Biochemist: The target is a DUF1844 domain-containing protein from a Planctomycetota bacterium, with this sequence: MACILPTLLHRASKGVIMSDASSALPEANFLTFCSGLCTQALMQLGEVPFPDSGQRQENLPFARYTIDILCILREKTQGNLTQEERSYLDAAIEDLQTRMAQKQS

The starting nanobody, numbered sequentially along its chain, is: QVQLQESGGGLVQAGGSLRLSCAASGSSSIFLALTWYRQAPGKQREWVATMLGDGVISYASSVEGRFTLSRDNAKNTVYLQMNSLKPEDTAVYYCNLVRLGGEYWGQGTQVTVSS

Computed backbone of the complex, before any changes:
């Protein structure tokens, strides 16, 4: 244990680096949360590159699932959103459904 | 209507640095993804780096550790800091923005790295 532990600790010091996220992070709020789901759907529709590969790839069953989650979120938050938040969520769902329909035609 | 303007390209010696800017004009306050691509003559367009609207940043392996994305929300601008430049980084660099209702491309900015 003692002979190897210091070496393993040095190698295990690979923490999360590369994160310039603190200087570039948006505010944590409902709009940012929804935009994250929208981005996930867009990746699954092949409209945005996946971060790990940089490739645009379609997975339409997963895109439909993510859009359905946004619809559920809209239902569960009904009456509890600001006008801006509701308008964003409505526009997001409409845009994603339009893109999905274009992929299936 | 959103318009994208790239700037900051130029001629630089190997080992040098450049900072590219992608400025979005228009009233859009939220983008879902902003991506830099590059295209050398006779080659396919290559992914360089992406900043998602939630702050997640990713880089192609060929540039990781040398290039850094950042944003200035007040100026609605995303920057690509390019350090330790190599001749193989020579290309036209394009920014691409995806938001609700559209996808937009800039016109490109030339980066030339001499040996």
């Amino acid at each position: 244990m003692a002979c190897i532990l210091p070496t393993l600790l040095h190698r295990a010091s690979k923490g999360v680096i590369m994160s310039d996220a603190s200087s570039a992070l948006p505010e944590a709020n409902f709009l940012t949360f929804c935009s994250g789901l929208c981005t996930q759907a867009l990746m699954q529709l092949g409209e945005v590159p996946f971060p790990d590969s940089g490739q645009r790839q379609e997975n339409l069953p997963f895109a439909r699932y993510t859009i359905d989650i946004l619809c559920i979120l809209r239902e569960k938050t009904q009456g509890n959103l600001t006008q801006e938040e509701r308008s964003y969520l409505d526009a997001a769902i409409e845009d994603l459904q339009t893109r999905m329909a274009q992929k299936q035609s | 209507q959103v318009q994208l303007q790239e700037s900051g390209g130029g001629l630089v010696q190997a080992g040098g640095s450049l900072r590219l800017s992608c400025a979005a004009s228009g009233s859009s306050s939220i983008f879902l993804a902003l991506t830099w691509y590059r295209q050398a003559p006779g080659k396919q367009r290559e992914w360089v780096a992406t900043m998602l609207g939630d702050g997640v940043i990713s880089y192609a392996s060929s540039v990781e550790g040398r290039f850094t994305l950042s944003r200035d929300n007040a100026k609605n601008t995303v920057y690509l800091q390019m350090n330790s430049l190599k001749p193989e980084d020579t290309a036209v660099y394009y920014c691409n923005l995806v938001r609700l209702g559209g996808e937009y491309w800039g016109q490109g900015t030339q980066v030339t790295v001499s040996s």

Structural biologist: Every structure and outcome here comes from computational prediction, with no measured affinity behind it.

Biochemist: What does G101S do? In the nanobody's CDR3, the backbone of G101 hydrogen-bonds to target D95.

Structural biologist: It is predicted to be severely damaging. S101 keeps no consistent contact with the target, and new contacts near target S23 and A24 do not compensate. Glycine allows backbone angles that other residues resist, so the loop may need that freedom to reach D95.

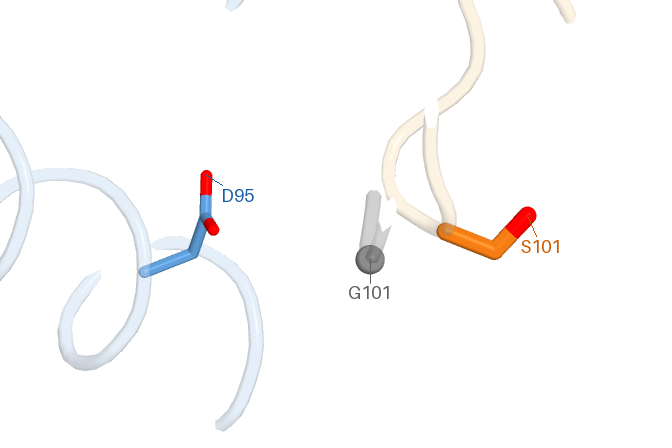
G101S is shown near target D95, with old side chains gray, new ones orange and target residues blue in the close-ups. Each close-up shows one of several predicted models, with close polar atoms joined by dashes; a bond that most other predictions lack is treated as absent in the text.

Biochemist: How about S29F+I30L+I57L+G101A? S29 has no regular partner, I30 grazes target L31, S35 and Y88, I57 grazes target D20, and G101 has its bond to D95.

Structural biologist: Together they are predicted to impair binding. L30 rests against target Y88 and L57 against A24, but F29 finds no partner and A101 loses the hydrogen bond. That loss echoes G101S, though the blame cannot be assigned to one mutation.

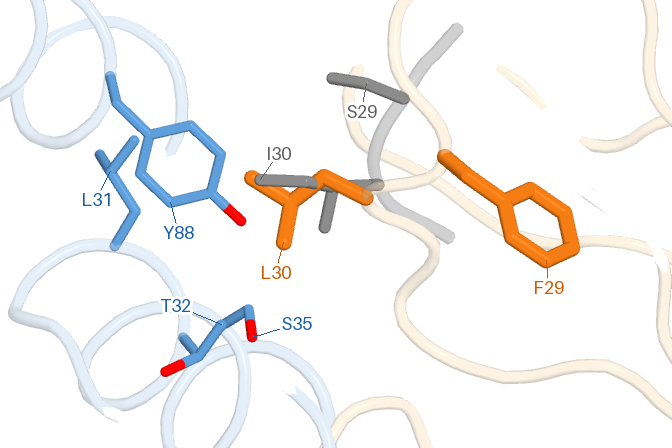
I30L and S29F appear with target L31, T32, S35 and Y88.

Biochemist: And R99K? The nanobody's R99, in CDR3, only brushes the target's own R99.

Structural biologist: This is predicted to be tolerated, with no gain, so the parent stays. Lysine keeps both the positive charge and the faint contact, so little changes at the interface.

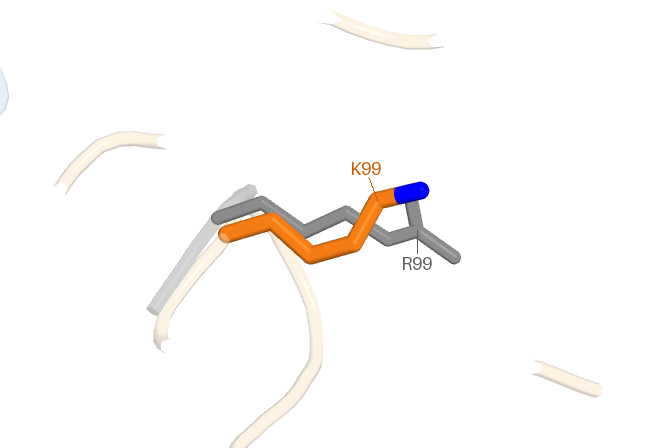
R99K is shown with no target residue close enough to draw.

Biochemist: What about N96Q, at a CDR3 residue that just reaches target R56?

Structural biologist: The longer amide is predicted to be damaging. Q96 makes the same marginal contact, so the contacts do not explain the decline.

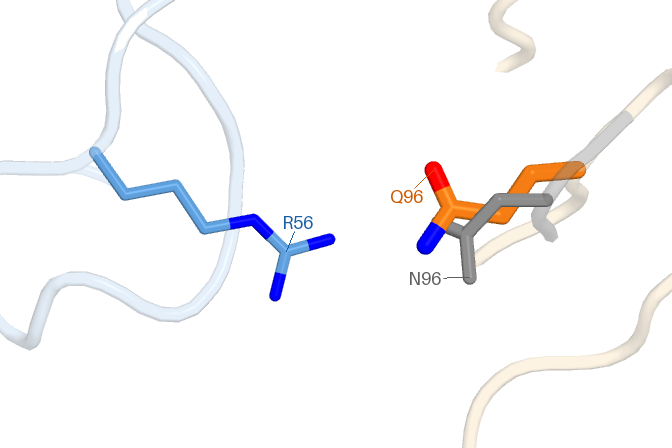
N96Q is shown beside target R56.

Biochemist: Take S58L+N96Y+L100T+G102L. In CDR2, S58 lies against target P51 and hydrogen-bonds to its backbone. L100 sits on target Y88, A91 and A92, while N96 and G102 skim target R56 and R99, respectively.

Structural biologist: The combination is predicted to impair binding severely, and the nanobody cannot be placed reliably. Losing a hydroxyl at 58, shortening a hydrophobic contact at 100 or crowding CDR3 could each contribute.

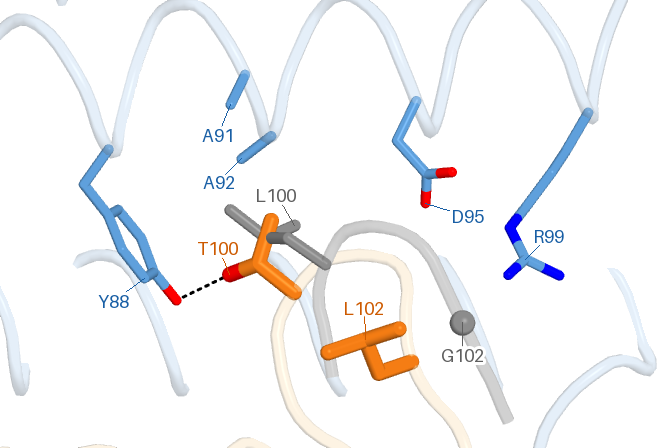
L100T and G102L appear with target Y88, A91, A92, D95 and R99.

Biochemist: What if N96G removes the side chain that grazes target R56?

Structural biologist: That is predicted to be highly damaging, again leaving no trustworthy binding arrangement. Since glutamine also fares poorly, asparagine may support the base of CDR3 in a way its sparse target contact does not reveal.

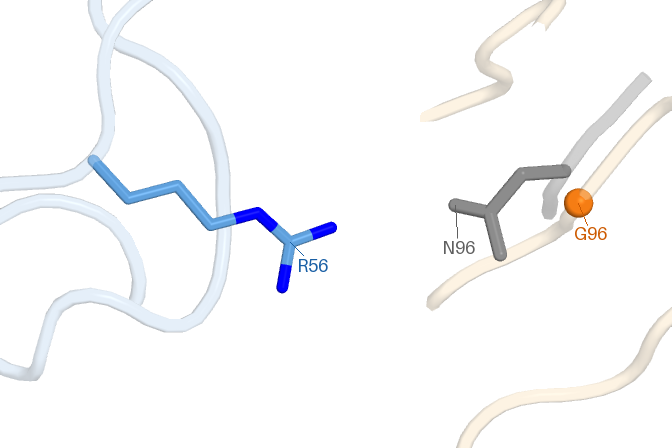
N96G is drawn next to target R56.

Biochemist: How does L52I fare? L52, in CDR2, nestles against target T39 and M43.

Structural biologist: Binding is predicted to be impaired. I52 keeps both partners, but the nanobody settles differently, adding contacts from its R99 backbone to target R99 and from L100 to target D95. Isoleucine branches closer to the backbone than leucine, which may make it an awkward fit.

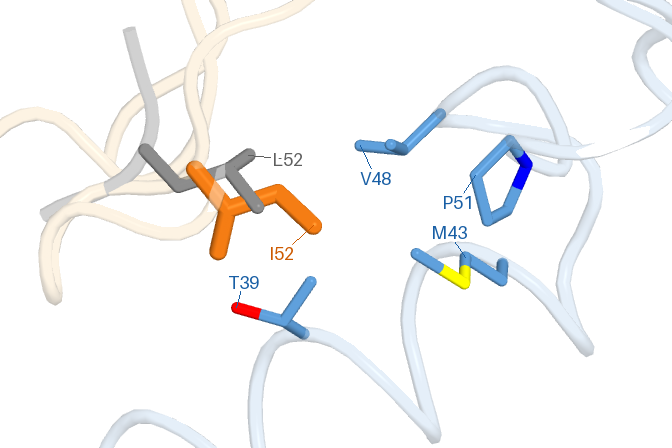
L52I is shown among target T39, M43, V48 and P51.

Biochemist: Consider I30H+M51I+S58F+L100H. I30 lightly contacts target L31, S35 and Y88, and M51 has no regular partner. S58 bonds to target P51, and L100 covers target Y88, A91 and A92.

Structural biologist: This design is predicted to be damaging. H100 hydrogen-bonds to target Y88 and D95 and also meets C38 and A92. However, the nanobody's L32 loses target S35 and C38, F58 touches P51 without a hydrogen bond, and H30 and I51 lack steady partners. The new polar contacts may not repay the lost packing.

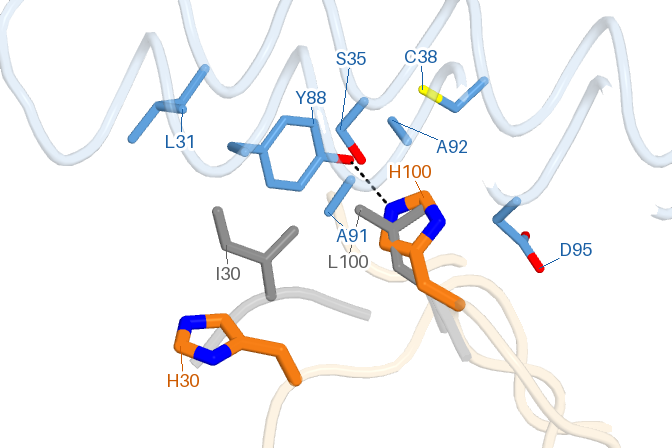
L100H and I30H appear with target L31, S35, C38, Y88, A91, A92 and D95.

Biochemist: And A33M+G55F+G101W+G102D? A33, in CDR1, contacts target V48, and G55 has no regular partner. G101 bonds to target D95, and G102 skims target R99.

Structural biologist: These are predicted to impair binding drastically, and no dependable complex emerges. All enlarge very small residues, so crowding or backbone strain is plausible, without singling out any one.

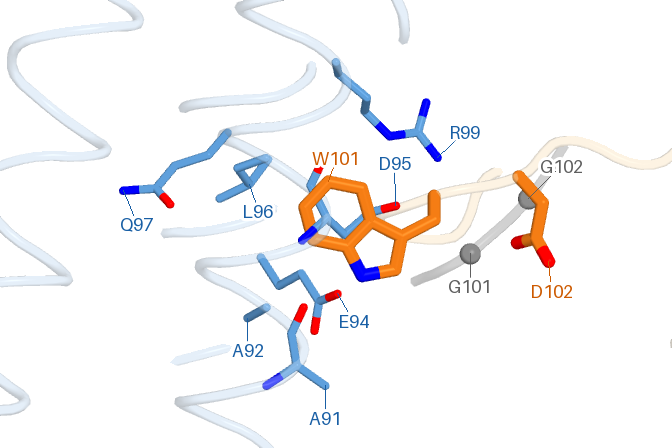
G101W and G102D are laid onto the parent's pose, near target A91, A92, D95 and R99.

Biochemist: What does L52F make of leucine's place against target T39 and M43?

Structural biologist: The ring is predicted to be tolerated, and the parent is unchanged. F52 keeps those partners and reaches target P51, while L100 gains target D95. There seems to be room for an aromatic, but the extra contact brings no clear benefit.

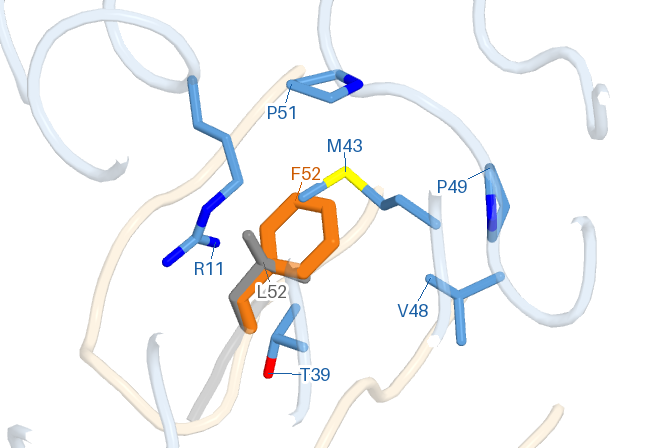
L52F is shown with target T39, M43, V48, P49 and P51.

Biochemist: And L52Y, replacing the same leucine against T39 and M43?

Structural biologist: Tyrosine is predicted to improve binding, and this becomes the parent. Y52 contacts target T39, M43 and P51, and L100 gains D95, just as with phenylalanine. It also hydrogen-bonds to the backbone of target P49. The two rings differ only by a hydroxyl, so that bond is the likely source of the gain.

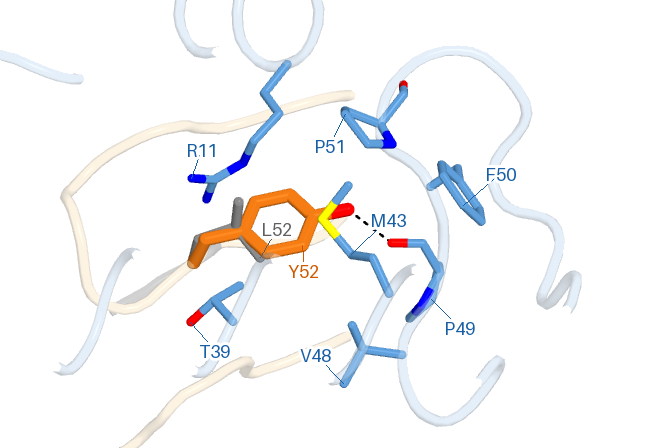
L52Y is shown with target T39, M43, P49, F50 and P51.

Biochemist: What about G53A next door, where glycine makes only glancing contact with target S35 and T39?

Structural biologist: It is predicted to be advantageous and is carried forward with Y52. The methyl group settles against target S35, probably filling a small gap and perhaps steadying CDR2. The nanobody's M51 and I57 now reach target A24, although I30 loses target Y88 and D54 loses a salt bridge to target R11.

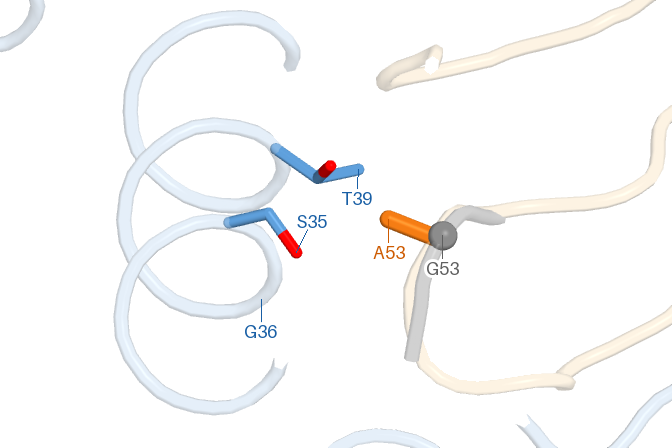
G53A appears beside target S35, G36 and T39.

Biochemist: Take L32R+Y52D+Y59E+G102D. L32, in CDR1, lies against target S35, C38 and L42, and its backbone bonds to T39. Y52 has its packing and its bond to target P49, while Y59 and G102 brush target K14 and R99, respectively.

Structural biologist: The set is predicted to be severely damaging. The nanobody moves, losing the contacts of A53 with target S35 and of M51 and I57 with A24. R32 keeps L42 and bonds to target Y88, but D52 scarcely reaches T39, and E59 and D102 gain nothing. Charges are costly to bury, so putting them at 32 and 52 is a plausible cause.

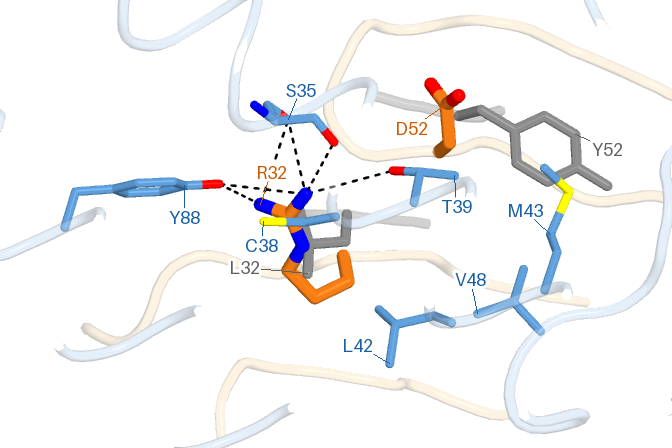
L32R and Y52D appear with target S35, C38, T39, L42, M43 and Y88.

Biochemist: How about L32Y+T50I+I57Y+L100F? L32 holds target S35, C38, T39 and L42, and T50 grazes target P49. I57 meets target A24, and L100 meets target Y88, A92 and D95.

Structural biologist: This is predicted to impair binding. Y32 bonds to target D95, I50 meets P49, Y57 turns to V16, and F100 covers Y88, A91 and A92. But the nanobody is repositioned, giving up its hold on S35 and A24 and the backbone bond to T39. The added bulk may prevent it from seating as before.

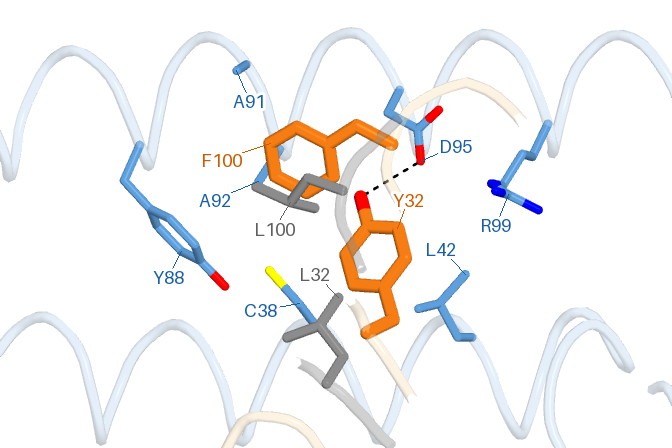
L32Y and L100F appear with target C38, L42, Y88, A91, A92 and D95.

Biochemist: What does V56I do, at a CDR2 residue that only skims target R11?

Structural biologist: It is predicted to be tolerated but is not kept. I56 brushes target R11, A12, G15 and V16, while M51 and I57 lose A24. The extra carbon seems to find no firm seat in this design.

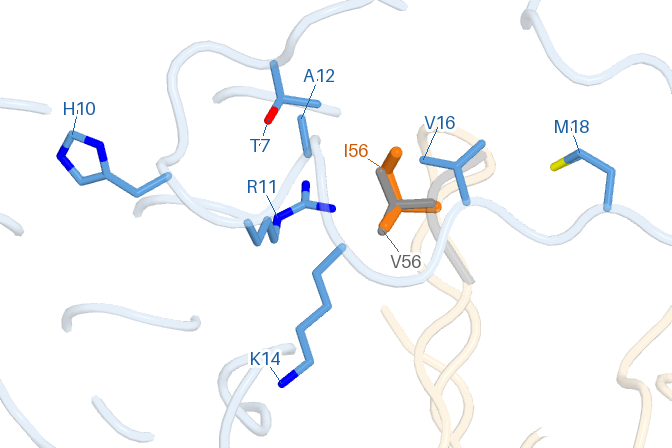
V56I is shown near target R11, A12, K14 and V16.

Biochemist: And I57L alone, where isoleucine rests on target A24?

Structural biologist: That too is predicted to be tolerated, leaving the parent in place. L57 keeps A24, so either shape seems to serve. Neighboring S58 loses its bond to target P51 without an evident net cost.

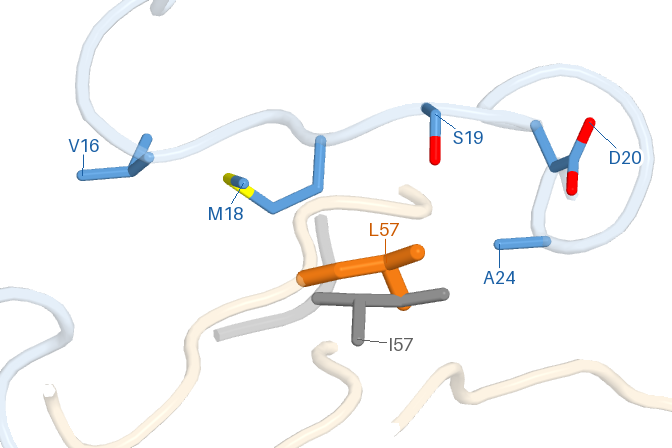
I57L is shown near target V16, M18, D20 and A24.

Biochemist: What about Y52M? Tyrosine contacts target T39, M43 and P51 and bonds to the P49 backbone.

Structural biologist: Methionine is predicted to be damaging. It keeps the packing partners but lacks the bond to P49, which fits a useful role for the hydroxyl. S58 also loses its bond to P51, while framework R71 gains a backbone bond to target S23.

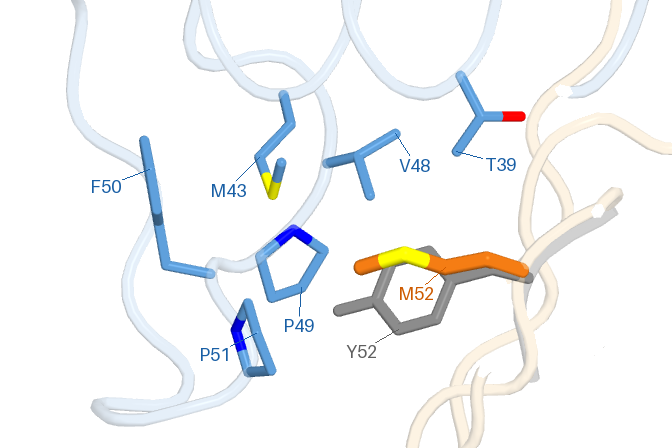
Y52M appears with target T39, M43, P49, F50 and P51.

Biochemist: And A53L, enlarging the side chain that sits on target S35?

Structural biologist: The mutation is predicted to impair binding. L53 hardly meets S35, and L32 loses target S35, C38 and its backbone bond to T39. The space apparently suits a methyl group, whereas leucine may wedge the surfaces apart.

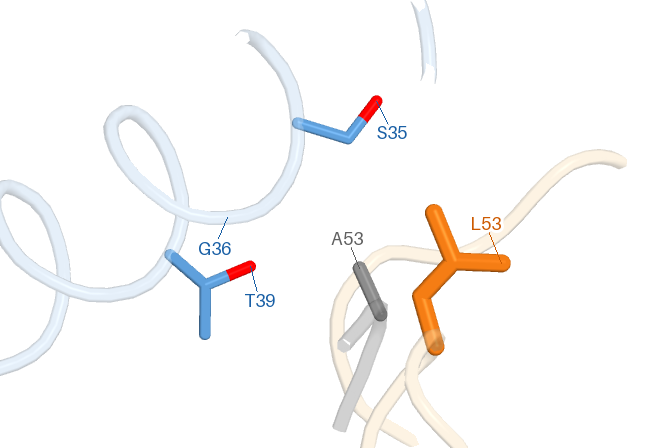
A53L is shown beside target S35, G36 and T39.

Biochemist: How does Y52L+V56I+I57L+S58G fare? Y52 contacts target T39, M43 and P51 and bonds to P49. V56 skims target R11, I57 rests on target A24, and S58 touches and bonds to target P51.

Structural biologist: The combination is predicted to improve binding and becomes the parent. The hydrogen bonds from 52 and 58 are gone, but L52 keeps the packing partners and L57 keeps A24. G58 only grazes target P51, which I56 and framework W47 now also contact. I30 regains target Y88, and R71 bonds to the target S23 backbone. Removing the serine may let hydrophobic groups close around P51, but S58G never appears alone, so the credit belongs to the set.

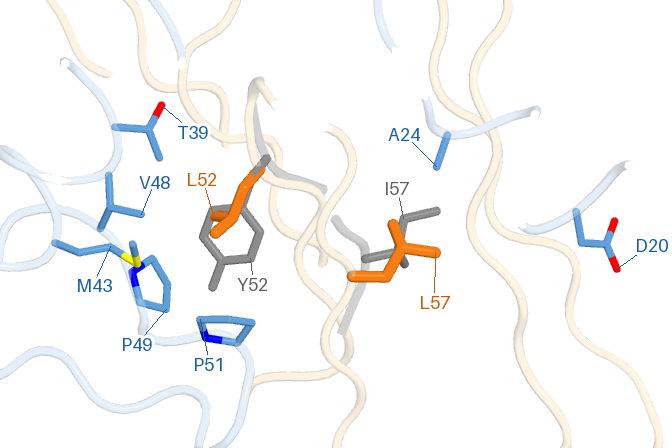
Y52L and I57L appear with target D20, A24, T39, M43, P49 and P51.

Biochemist: Which design is best overall?

Structural biologist: That one, with a confidently modelled interface and much better predicted binding than the start. Position 52 is back to leucine, so the net change is G53A+V56I+I57L+S58G, all in CDR2. Its sequence is: QVQLQESGGGLVQAGGSLRLSCAASGSSSIFLALTWYRQAPGKQREWVATMLADGILGYASSVEGRFTLSRDNAKNTVYLQMNSLKPEDTAVYYCNLVRLGGEYWGQGTQVTVSS

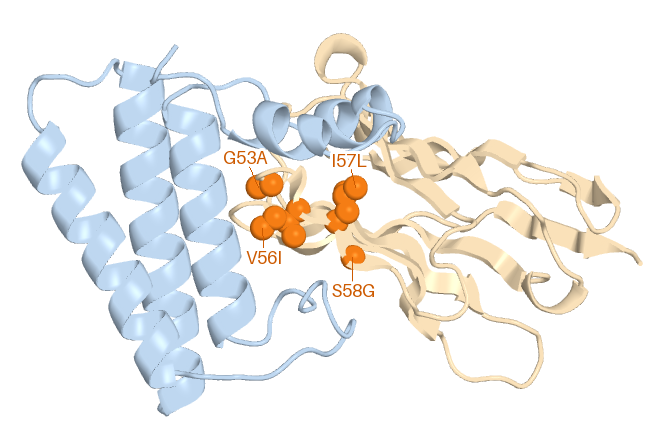
The final complex shows the target in pale blue and the nanobody in pale orange, with side chains that differ from the start as orange spheres.

Biochemist: What does this target want from a binder?

Structural biologist: The predictions favor closely fitted hydrophobic side chains against its helices. The nanobody's L32 covers target S35, C38 and L42, and L100 covers Y88, A91 and A92, with I30 also on Y88. Position 53 does best with alanine against target S35. Position 52, on target T39 and M43, favors tyrosine when changed alone, although leucine serves in the best combination.

Along the target's loop, the nanobody's A33 and V98 meet V48, its W47, L52 and I56 gather around P51 with glycine at 58, and its E103 forms a salt bridge with R56. The nanobody's M51, L57 and R71 hold the region around target A24.

The predictions also favor keeping the nanobody's N96 and G101, and avoiding isoleucine at 52 or leucine at 53. Charged residues at 32 and 52 and aromatics at 32 and 100 look unfavorable too, though that evidence comes only from combined mutations.